# Variants of a minibinder against the ribonuclease P protein component

The target is the ribonuclease P protein component from Alphaproteobacteria.

Target sequence: MTRRADFLAANRGLRAPMPGFVLLVRDRHDGDSMPRLGITVTKKIGGAVVRNRMKRRFRMLAAELLPTEGFEGADHVLIGRQGGIERDYQALRGELSRALRKIGGRRGKPSPEVSQPDPQR

Starting binder sequence: GKKAMKKFKKALFKLARLARKEFRRLKRKGIRWTRRTIERFIRKNKKLVRKFLRLLKKAGASRKILAELIVDNFPSMELFYFGDNVFRLIEQQ

This is the structural model for those sequences.
Amino acid sequence: MTRRADFLAANRGLRAPMPGFVLLVRDRHDGDSMPRLGITVTKKIGGAVVRNRMKRRFRMLAAELLPTEGFEGADHVLIGRQGGIERDYQALRGELSRALRKIGGRRGKPSPEVSQPDPQR
Amino acid sequence: GKKAMKKFKKALFKLARLARKEFRRLKRKGIRWTRRTIERFIRKNKKLVRKFLRLLKKAGASRKILAELIVDNFPSMELFYFGDNVFRLIEQQ
């Protein structure tokens, strides 16, 4: 998931803010069951070293948790927050699991909007 | 056991190497990968995929171990997006 339109569509989905990140989840309704991932770490977070470390930690969290706790047919976006810069990994992991559970309890009706396939960069 | 874990990692490394080669081939040709692209890769490598799945189950590798191996074998954001989806679809076989 790398397209700007997909990230904008995810912003209109369900939202679970946590101390280290915000999780956005949006059902694609495109007939594809594959969960997708997006990671956004803006320059407000810090310099390149800080941002790259946060991106790696978010890749770890997603690879660990989304296969079993992620939502089929949905786009998942992790948006970095300043509180996540030095946050303990196990705390981030617990928070992602909690964010996913919170969104799972709120998924009463799917969004009708269609997402594009995940393009390579 | 430890022997099963070693065989599991070897199978993963081989699949990851093939996936990285496939990604670079697609990038050189300007082709955007899709779910169908990954399904074709899995079919092309079906024996290795089946061996990997048997070894994954036998080794009992945790989600954390699998995640670490995937992140390490796909070290850029572009490679990671592709590789993570390759292994996710493999696990759905």
């Amino acid at each position: 998931m790398t397209r700007r339109a997909d990230f904008l569509a995810a912003n209109r989905g369900l939202r679970a803010p946590m101390p280290g990140f915000v999780l956005l989840v949006r059902d694609r309704h495109d007939g594809d069951s594959m969960p997708r991932l997006g990671i956004t770490v803006t320059k407000k977070i810090g310099g390149a070293v800080v941002r790259n470390r946060m991106k790696r930690r978010f890749r770890m969290l997603a690879a660990e948790l989304l296969p079993t706790e992620g939502f089929e047919g949905a786009d998942h976006v992790l948006i970095g927050r300043q509180g996540g810069i030095e946050r303990d990994y196990q705390a981030l992991r617990g928070e992602l699991s909690r964010a996913l559970r919170k969104i799972g309890g709120r998924r009463g009706k799917p969004s009708p909007e269609v997402s594009q396939p995940d393009p390579q960069r | 056991g430890k022997k099963a874990m070693k065989k599991f990692k070897k199978a993963l490394f081989k699949l990851a190497r093939l996936a990285r080669k496939e990604f670079r081939r697609l990038k050189r040709k300007g082709i955007r990968w899709t779910r169908r692209t990954i399904e074709r890769f899995i079919r092309k490598n079906k024996k290795l995929v089946r061996k990997f799945l048997r070894l994954l189950k036998k080794a009992g590798a945790s989600r954390k171990i699998l995640a670490e191996l995937i992140v390490d074998n796909f070290p850029s954001m572009e490679l990671f997006y592709f590789g993570d989806n390759v292994f996710r679809l493999i696990e759905q076989q």

All structures and outcomes described here are computational predictions, and none is an experimental measurement.

## 1. Arg32Ile, Arg88Gly and Leu89Phe

With Arg32Ile, Arg88Gly and Leu89Phe, the binder ranks far worse than the starting design, which remains the incumbent. Binder Arg88 originally rests against target Pro35 and Pro67, while the other two positions make little contact. The variant cannot be placed reliably on the target. Glycine removes a contacting side chain and may also loosen the binder's fourth helix.

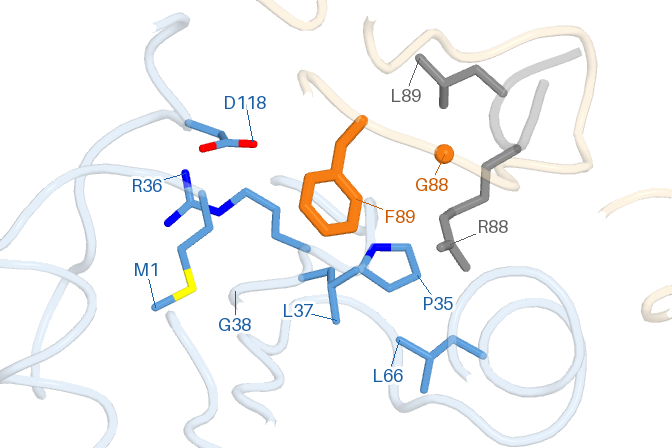
Leu89Phe and Arg88Gly are overlaid on the earlier pose near target Pro35 and Leu66, with old side chains gray, new ones orange and target residues blue. Throughout, dashed lines are the polar contacts of just the one model drawn; some don't hold up in repeat predictions, and the text doesn't count them.

## 2. Val71Asn and Glu78Asp

Val71Asn and Glu78Asp make predicted affinity fall sharply, and no credible complex emerges. In the incumbent, Val71 of the third helix lies against target Arg56, Arg59 and Met60, whereas binder Glu78 has no lasting partner. A polar amide probably suits the methionine and the hydrocarbon stems of the arginines less well than valine does.

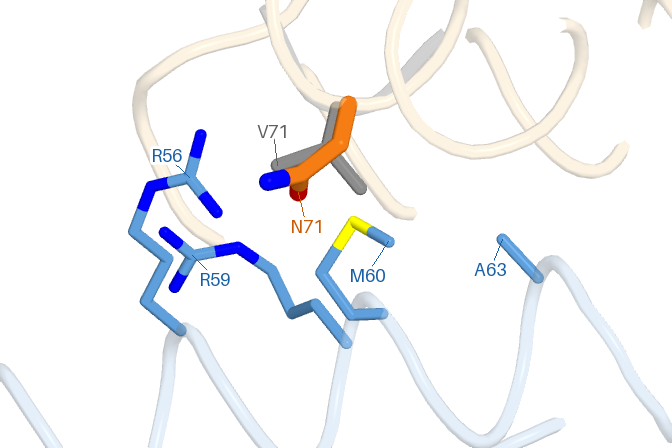
Val71Asn is overlaid on the earlier pose beside target Arg56, Arg59 and Met60.

## 3. Glu68Ile and Asp72Trp

The variant carrying Glu68Ile and Asp72Trp is expected to be a much weaker binder. Beforehand, binder Glu68 touches target Met60 and binder Asp72 forms a salt bridge with target Arg56; afterwards, the binding mode is uncertain. Removing both acids beside an arginine is a plausible cause, as is the bulk of tryptophan.

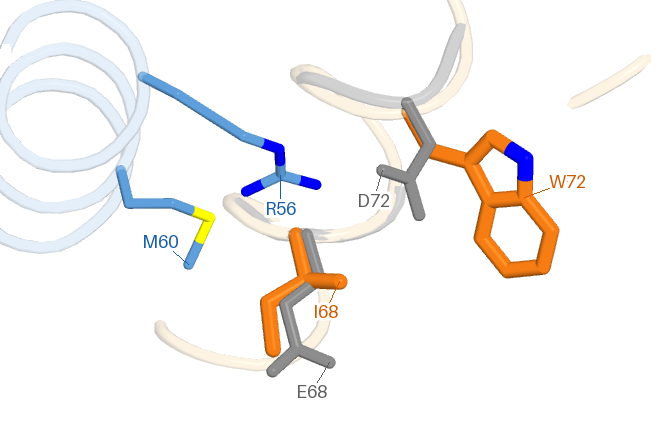
Asp72Trp and Glu68Ile appear on the earlier pose with target Arg56 and Met60.

## 4. Trp33Phe, Arg35Lys and Met77Pro

Combining Trp33Phe, Arg35Lys and Met77Pro gives a design that underperforms severely in silico. The incumbent's Arg35 meets target Met34 and its Met77 meets target Ile39 and Arg59, while its Trp33 has no regular contact. The variant has no dependable pose, perhaps because proline shortens the reach of position 77 and constrains the fourth helix.

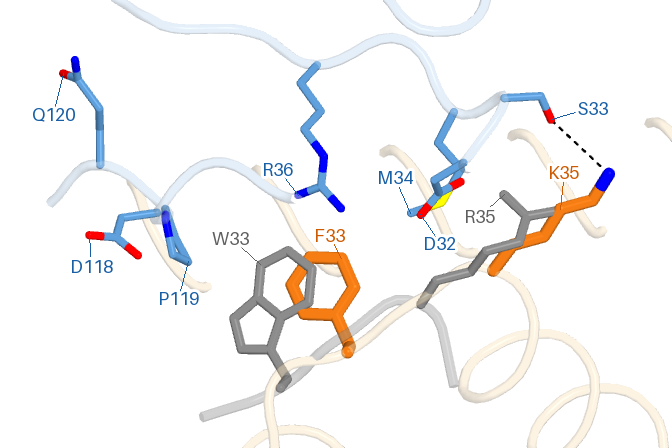
Arg35Lys and Trp33Phe are shown with target Asp32, Met34 and Arg36.

## 5. Ala67Val and Arg88Ala

After Ala67Val and Arg88Ala, predicted affinity falls steeply and the complex is poorly defined. The original binder Ala67 sits against target Ala63 and Glu64, where a branched residue may fit badly. As in variant 1, the binder also loses the arginine that reaches target Pro35 and Pro67, so either mutation could be responsible.

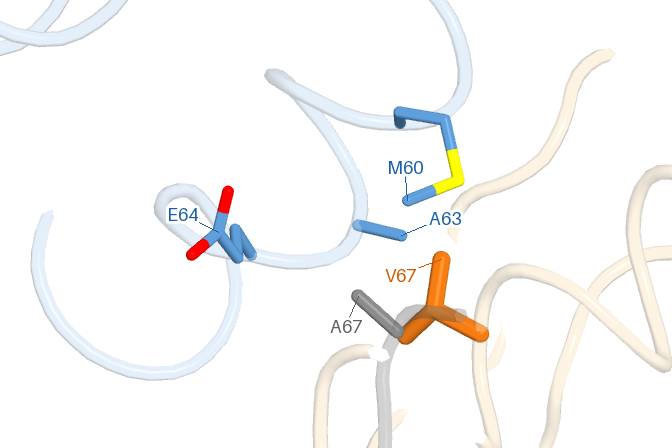
Ala67Val is shown beside target Met60, Ala63 and Glu64.

## 6. Leu12Phe, Lys64Arg and Tyr81Asn

With Leu12Phe, Lys64Arg and Tyr81Asn, the binder ranks far better and becomes the incumbent. Where binder Tyr81 simply leans on target Leu37, Asn81 contacts target Arg36 and Leu37 and hydrogen-bonds to the latter's backbone. A small amide is well suited to pairing with exposed peptide groups on a strand. Binder Arg64 settles against target Met60, Glu64 and Tyr89, a patch the lysine only grazes, and position 12 stays out of the interface.

The pose also shifts: binder Trp33 now touches target Arg36 and hydrogen-bonds to it through its own backbone, and binder Thr34 reaches target Asp32. The gain cannot be assigned to any single mutation.

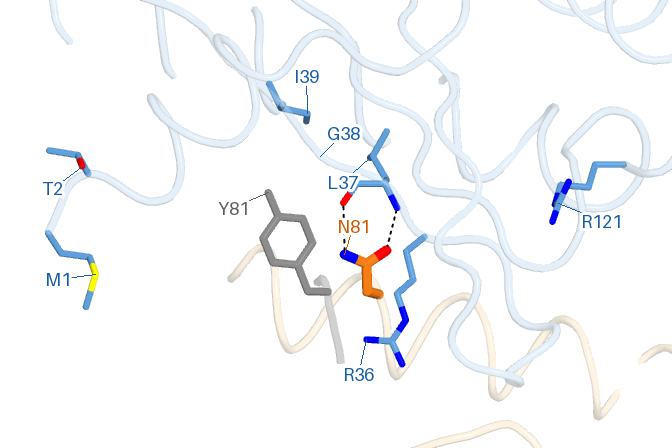
Tyr81Asn is shown alongside target Arg36, Leu37, Gly38 and Ile39.

## 7. Arg64Met and Ala67Thr

Arg64Met with Ala67Thr is expected to give a far weaker binder than the new incumbent. Binder Met64 keeps the contact with target Tyr89 but lets go of target Met60 and Glu64. Binder Thr67 touches target Met60 and Ala63 just as alanine does, so any cost there may come from threonine's poorer fit in a helix.

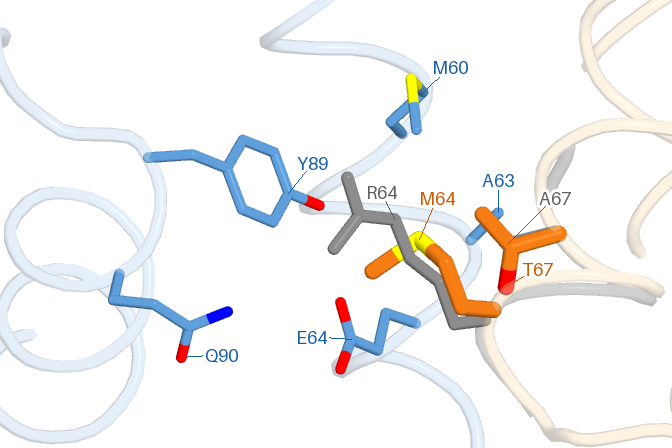
Arg64Met and Ala67Thr are drawn with target Met60, Ala63, Glu64 and Tyr89.

## 8. Arg35His, Arg64Ile and Asn85Arg

Arg35His, Arg64Ile and Asn85Arg bring a large fall in predicted affinity. The incumbent's Arg35 and Asn85 both touch target Met34; the former's backbone bonds to target Asp32, and the latter bonds to the backbone of target Pro35. Neither replacement holds a persistent contact. The binder adopts a different pose, with its Ile64 against target Val77, suggesting that the original arrangement has lost too much support.

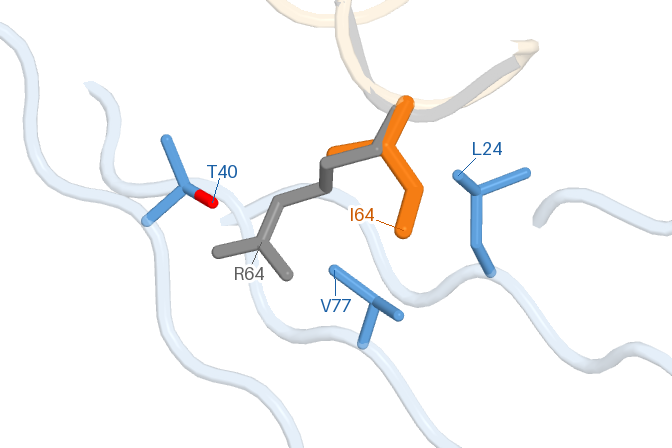
Arg64Ile is shown near target Leu24, Thr40 and Val77, with the old binder superposed on the new pose.

## 9. Trp33Gln and Met77Glu

The pair Trp33Gln and Met77Glu ranks far worse, with no convincing placement on the target. In the incumbent, Trp33 covers target Met34 and Arg36, and binder Met77 lies against target Leu37, Ile39 and Arg59. Both mutations trade nonpolar surface for polar groups, and burying a carboxylate beside leucine and isoleucine is likely to be costly despite the nearby arginine.

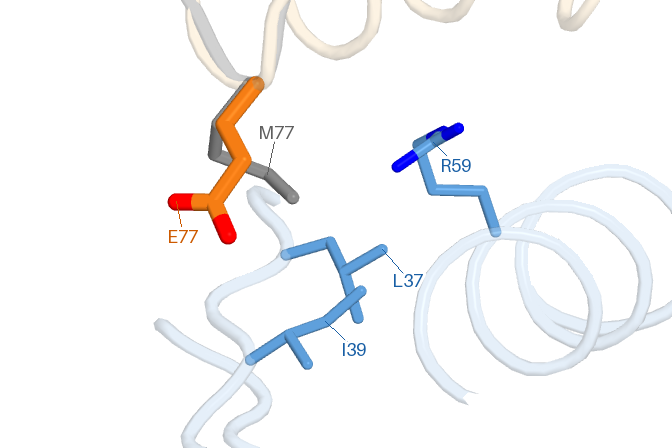
Met77Glu is overlaid on the earlier pose with target Leu37, Ile39 and Arg59.

## 10. Phe80Tyr and Asp84Leu

With Phe80Tyr and Asp84Leu, predicted affinity rises, and both mutations pass into the incumbent. Binder Tyr80 keeps the ring against target Leu37 and Arg59 and adds hydrogen bonding to the target backbone at Arg59 and Ala63. Binder Asp84 only brushes target Ala63, whereas leucine fits against target Ala63 and Pro67, a nonpolar surface that probably suits it better.

Elsewhere, binder Glu68 gains a salt bridge with target Arg56, and binder Arg88 bonds to the backbone of target Pro67. This comparison does not separate the two mutations.

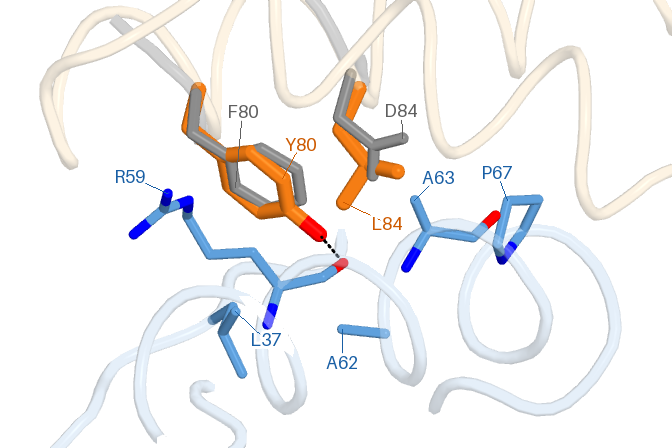
Phe80Tyr and Asp84Leu are shown with target Leu37, Arg59, Ala63 and Pro67.

## 11. Ala67Phe and Tyr80Trp

A design bearing Ala67Phe and Tyr80Trp underperforms the updated incumbent in silico. Binder Phe67 has the same neighbours as alanine, while binder Trp80 spreads onto target Ala62 and Ala63 without tyrosine's hydrogen bonds. Binder Glu68 parts from target Arg56, and binder Leu84 from target Pro67, as though the larger rings push the surfaces out of register.

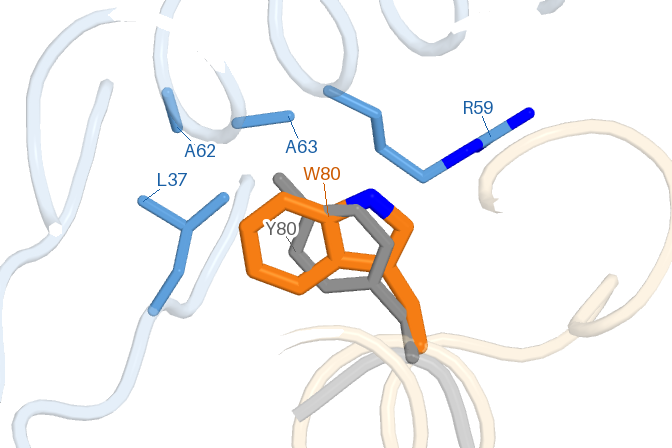
Tyr80Trp is drawn among target Leu37, Arg59, Ala62 and Ala63.

## 12. Arg35Phe, Arg64Asn and Tyr80Leu

Arg35Phe, Arg64Asn and Tyr80Leu together are expected to make a weaker binder. Its position 35 disengages from target Asp32 and Met34, and its Asn64 touches target Tyr89 and Gln90 but no longer Met60 or Glu64. Binder Leu80 meets target Arg56 and Arg59, giving up target Leu37 and the backbone hydrogen bonds. Any of these losses may contribute.

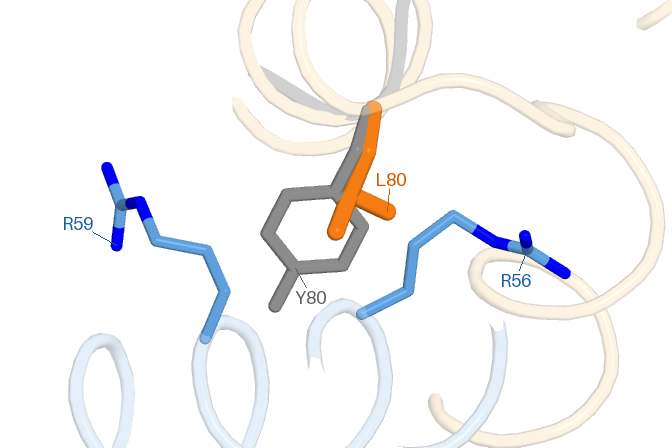
Tyr80Leu appears with target Arg56 and Arg59, with the old binder superposed on the new pose.

## 13. Arg28Lys, Glu68Leu and Tyr80Phe

Arg28Lys, Glu68Leu and Tyr80Phe leave predicted affinity essentially unchanged, so the incumbent stays. Binder position 28 lies outside the interface. Binder Leu68 retains target Met60 without the salt bridge to target Arg56, and binder Phe80 exchanges hydrogen bonds for contact with target Ala62 and Ala63. Neither that bridge nor the tyrosine hydroxyl appears essential, although the mutations could offset one another.

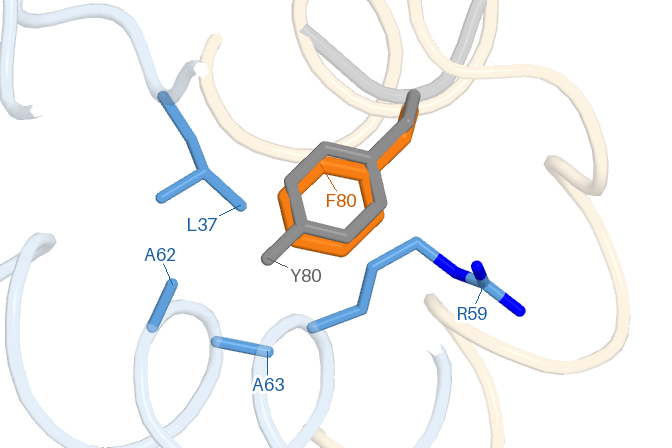
Tyr80Phe is shown with target Leu37, Arg59, Ala62 and Ala63.

## 14. Arg35Asn, Val71Trp and Met77Ile

The combination of Arg35Asn, Val71Trp and Met77Ile ranks much worse. Binder Asn35 preserves the old contacts and adds a hydrogen bond to target Ser33, while binder Ile77 keeps target Leu37 but loses Arg59. Binder Trp71 has the same partners as valine, yet binder Glu68 and Asp72 both separate from target Arg56, and binder Ala67 from target Met60. The indole plausibly wedges the helices apart.

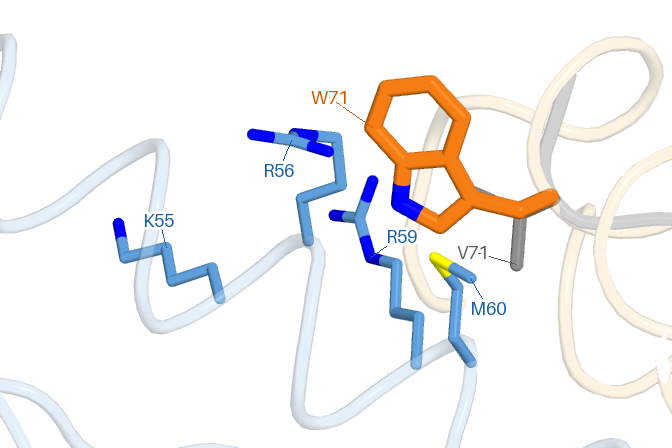
Val71Trp is drawn against target Lys55, Arg56, Arg59 and Met60.

## 15. Arg32Pro and Glu68Asp

With Arg32Pro and Glu68Asp, the design ranks about level with the incumbent and is not adopted. Binder position 32 gives up only a glancing contact with target Asp30. Binder Asp68 maintains both the salt bridge to target Arg56 and the contact with target Met60, so the shorter acid seems sufficient.

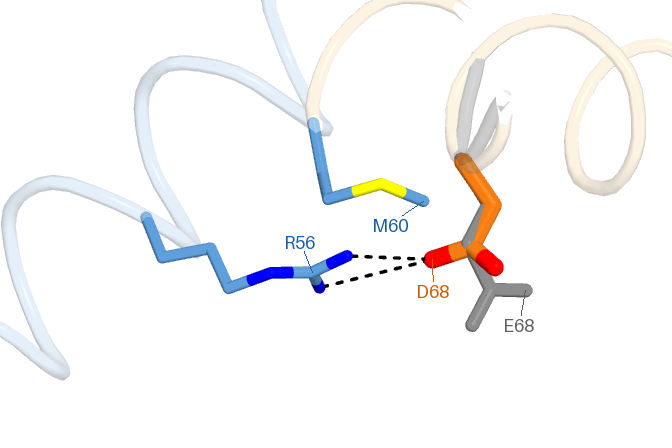
Glu68Asp is shown beside target Arg56 and Met60.

## 16. Glu68Leu, Asn85Glu and Arg88Tyr

On introducing Glu68Leu, Asn85Glu and Arg88Tyr, predicted affinity falls markedly. Binder Glu85 gains a salt bridge to target Arg36 but loses the bond to the backbone of target Pro35. Binder Tyr88 still touches target Pro67, but lacks arginine's bond to that backbone and its salt bridge with target Glu72. The binder's Trp33 backbone bond and Thr34 contact also vanish, although its Arg35 gains a bond to target Ser33. Binder Leu68 again forfeits its salt bridge, a change tolerated in variant 13, so positions 85 and 88 are the likelier causes.

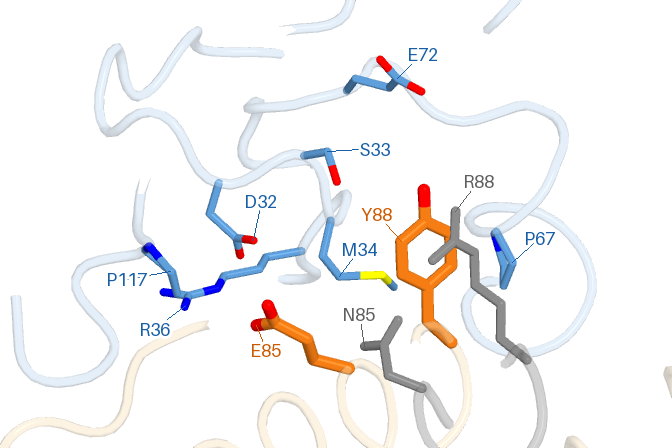
Arg88Tyr and Asn85Glu are drawn with target Met34, Arg36, Pro67 and Glu72.

## 17. Arg64Gln and Asp72Glu

The Arg64Gln and Asp72Glu variant performs on a par with the incumbent in silico and does not replace it. Binder Gln64 keeps target Glu64 but not Met60 or Tyr89. Binder Glu72 still pairs with target Arg56, while binder Glu68 no longer does. An acid at position 72 may therefore suffice, and arginine's wider reach at position 64 seems dispensable.

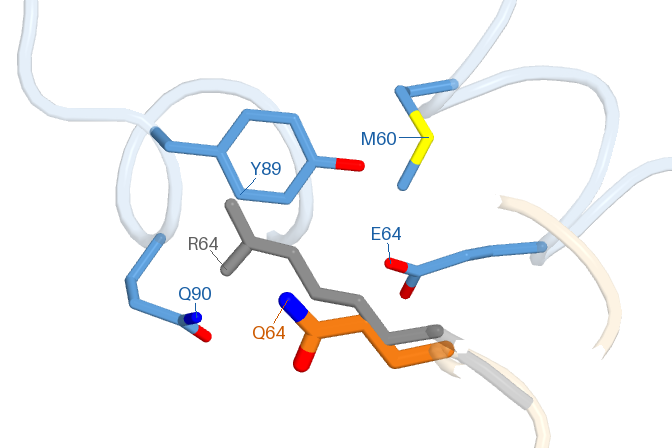
Arg64Gln is shown near target Met60, Glu64, Tyr89 and Gln90.

## 18. Ile38Trp, Asn81Glu and Leu84Ile

Ile38Trp, Asn81Glu and Leu84Ile yield a design that ranks worse. Binder Trp38 engages target Met34 more fully, and binder Glu81 bonds to the target backbone at Met1 and Leu37, though it no longer nestles against Leu37. Binder Ile84 loses target Pro67, binder Arg88 loses its bond to that residue, and binder Trp33 stops resting on target Met34 and Arg36. These losses apparently outweigh the gains.

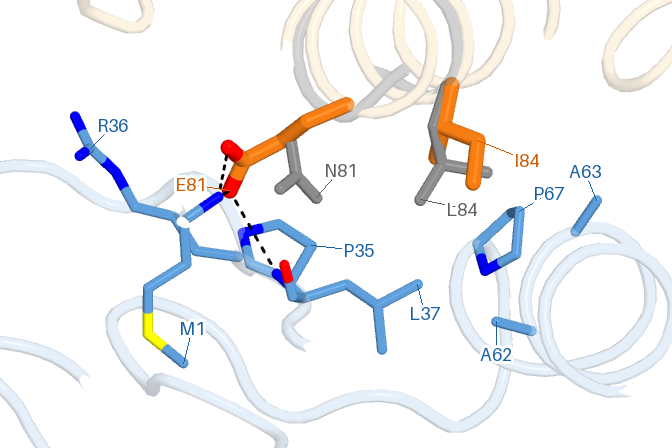
Asn81Glu and Leu84Ile appear with target Met1, Arg36, Leu37, Ala63 and Pro67.

## The final design and what the target favors

The best design overall is variant 10, which ranks far better than the start and carries Leu12Phe, Lys64Arg, Phe80Tyr, Tyr81Asn and Asp84Leu.

Final binder sequence: GKKAMKKFKKAFFKLARLARKEFRRLKRKGIRWTRRTIERFIRKNKKLVRKFLRLLKKAGASRRILAELIVDNFPSMELYNFGLNVFRLIEQQ

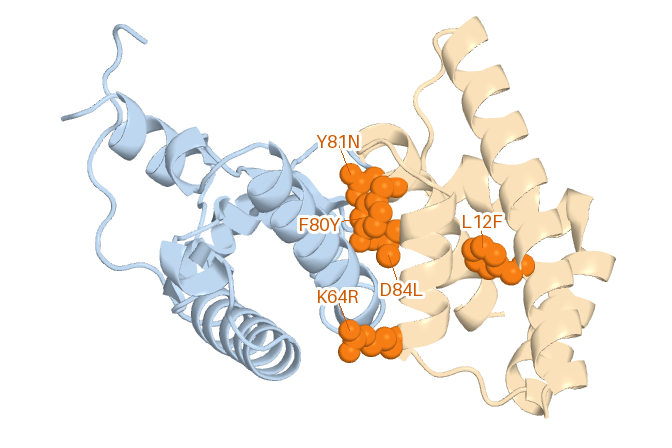
The final complex is shown with the target pale blue, the binder pale orange and the side chains that differ from the start as orange spheres.

Since every variant combines mutations, preferences at single positions are inferences. Against the target helix spanning Arg56 to Glu64, the predictions favor alanine at binder position 67, a compact hydrophobic residue such as valine at 71, and either acid at 72 to meet target Arg56. Binder position 68 accepts an acid or leucine, and 64 does best with a long polar side chain such as arginine or glutamine.

Across target Leu37, Arg59, Ala63 and Pro67, they favor methionine at binder position 77, tyrosine or phenylalanine at 80, and leucine at 84. Hydrogen bonds to the target backbone come from binder Asn81, Asn85 and Arg88, the last also pairing with target Glu72, while binder residues 33 to 35 hold the target segment from Asp32 to Arg36.

The predictions disfavor designs with larger residues at binder position 67, asparagine or tryptophan at 71, tryptophan at 72, proline, glutamate or isoleucine at 77, and tryptophan or leucine at 80. They also disfavor those that replace binder Trp33, Asn81, Asn85 or Arg88, even when the substitute makes a new contact of its own.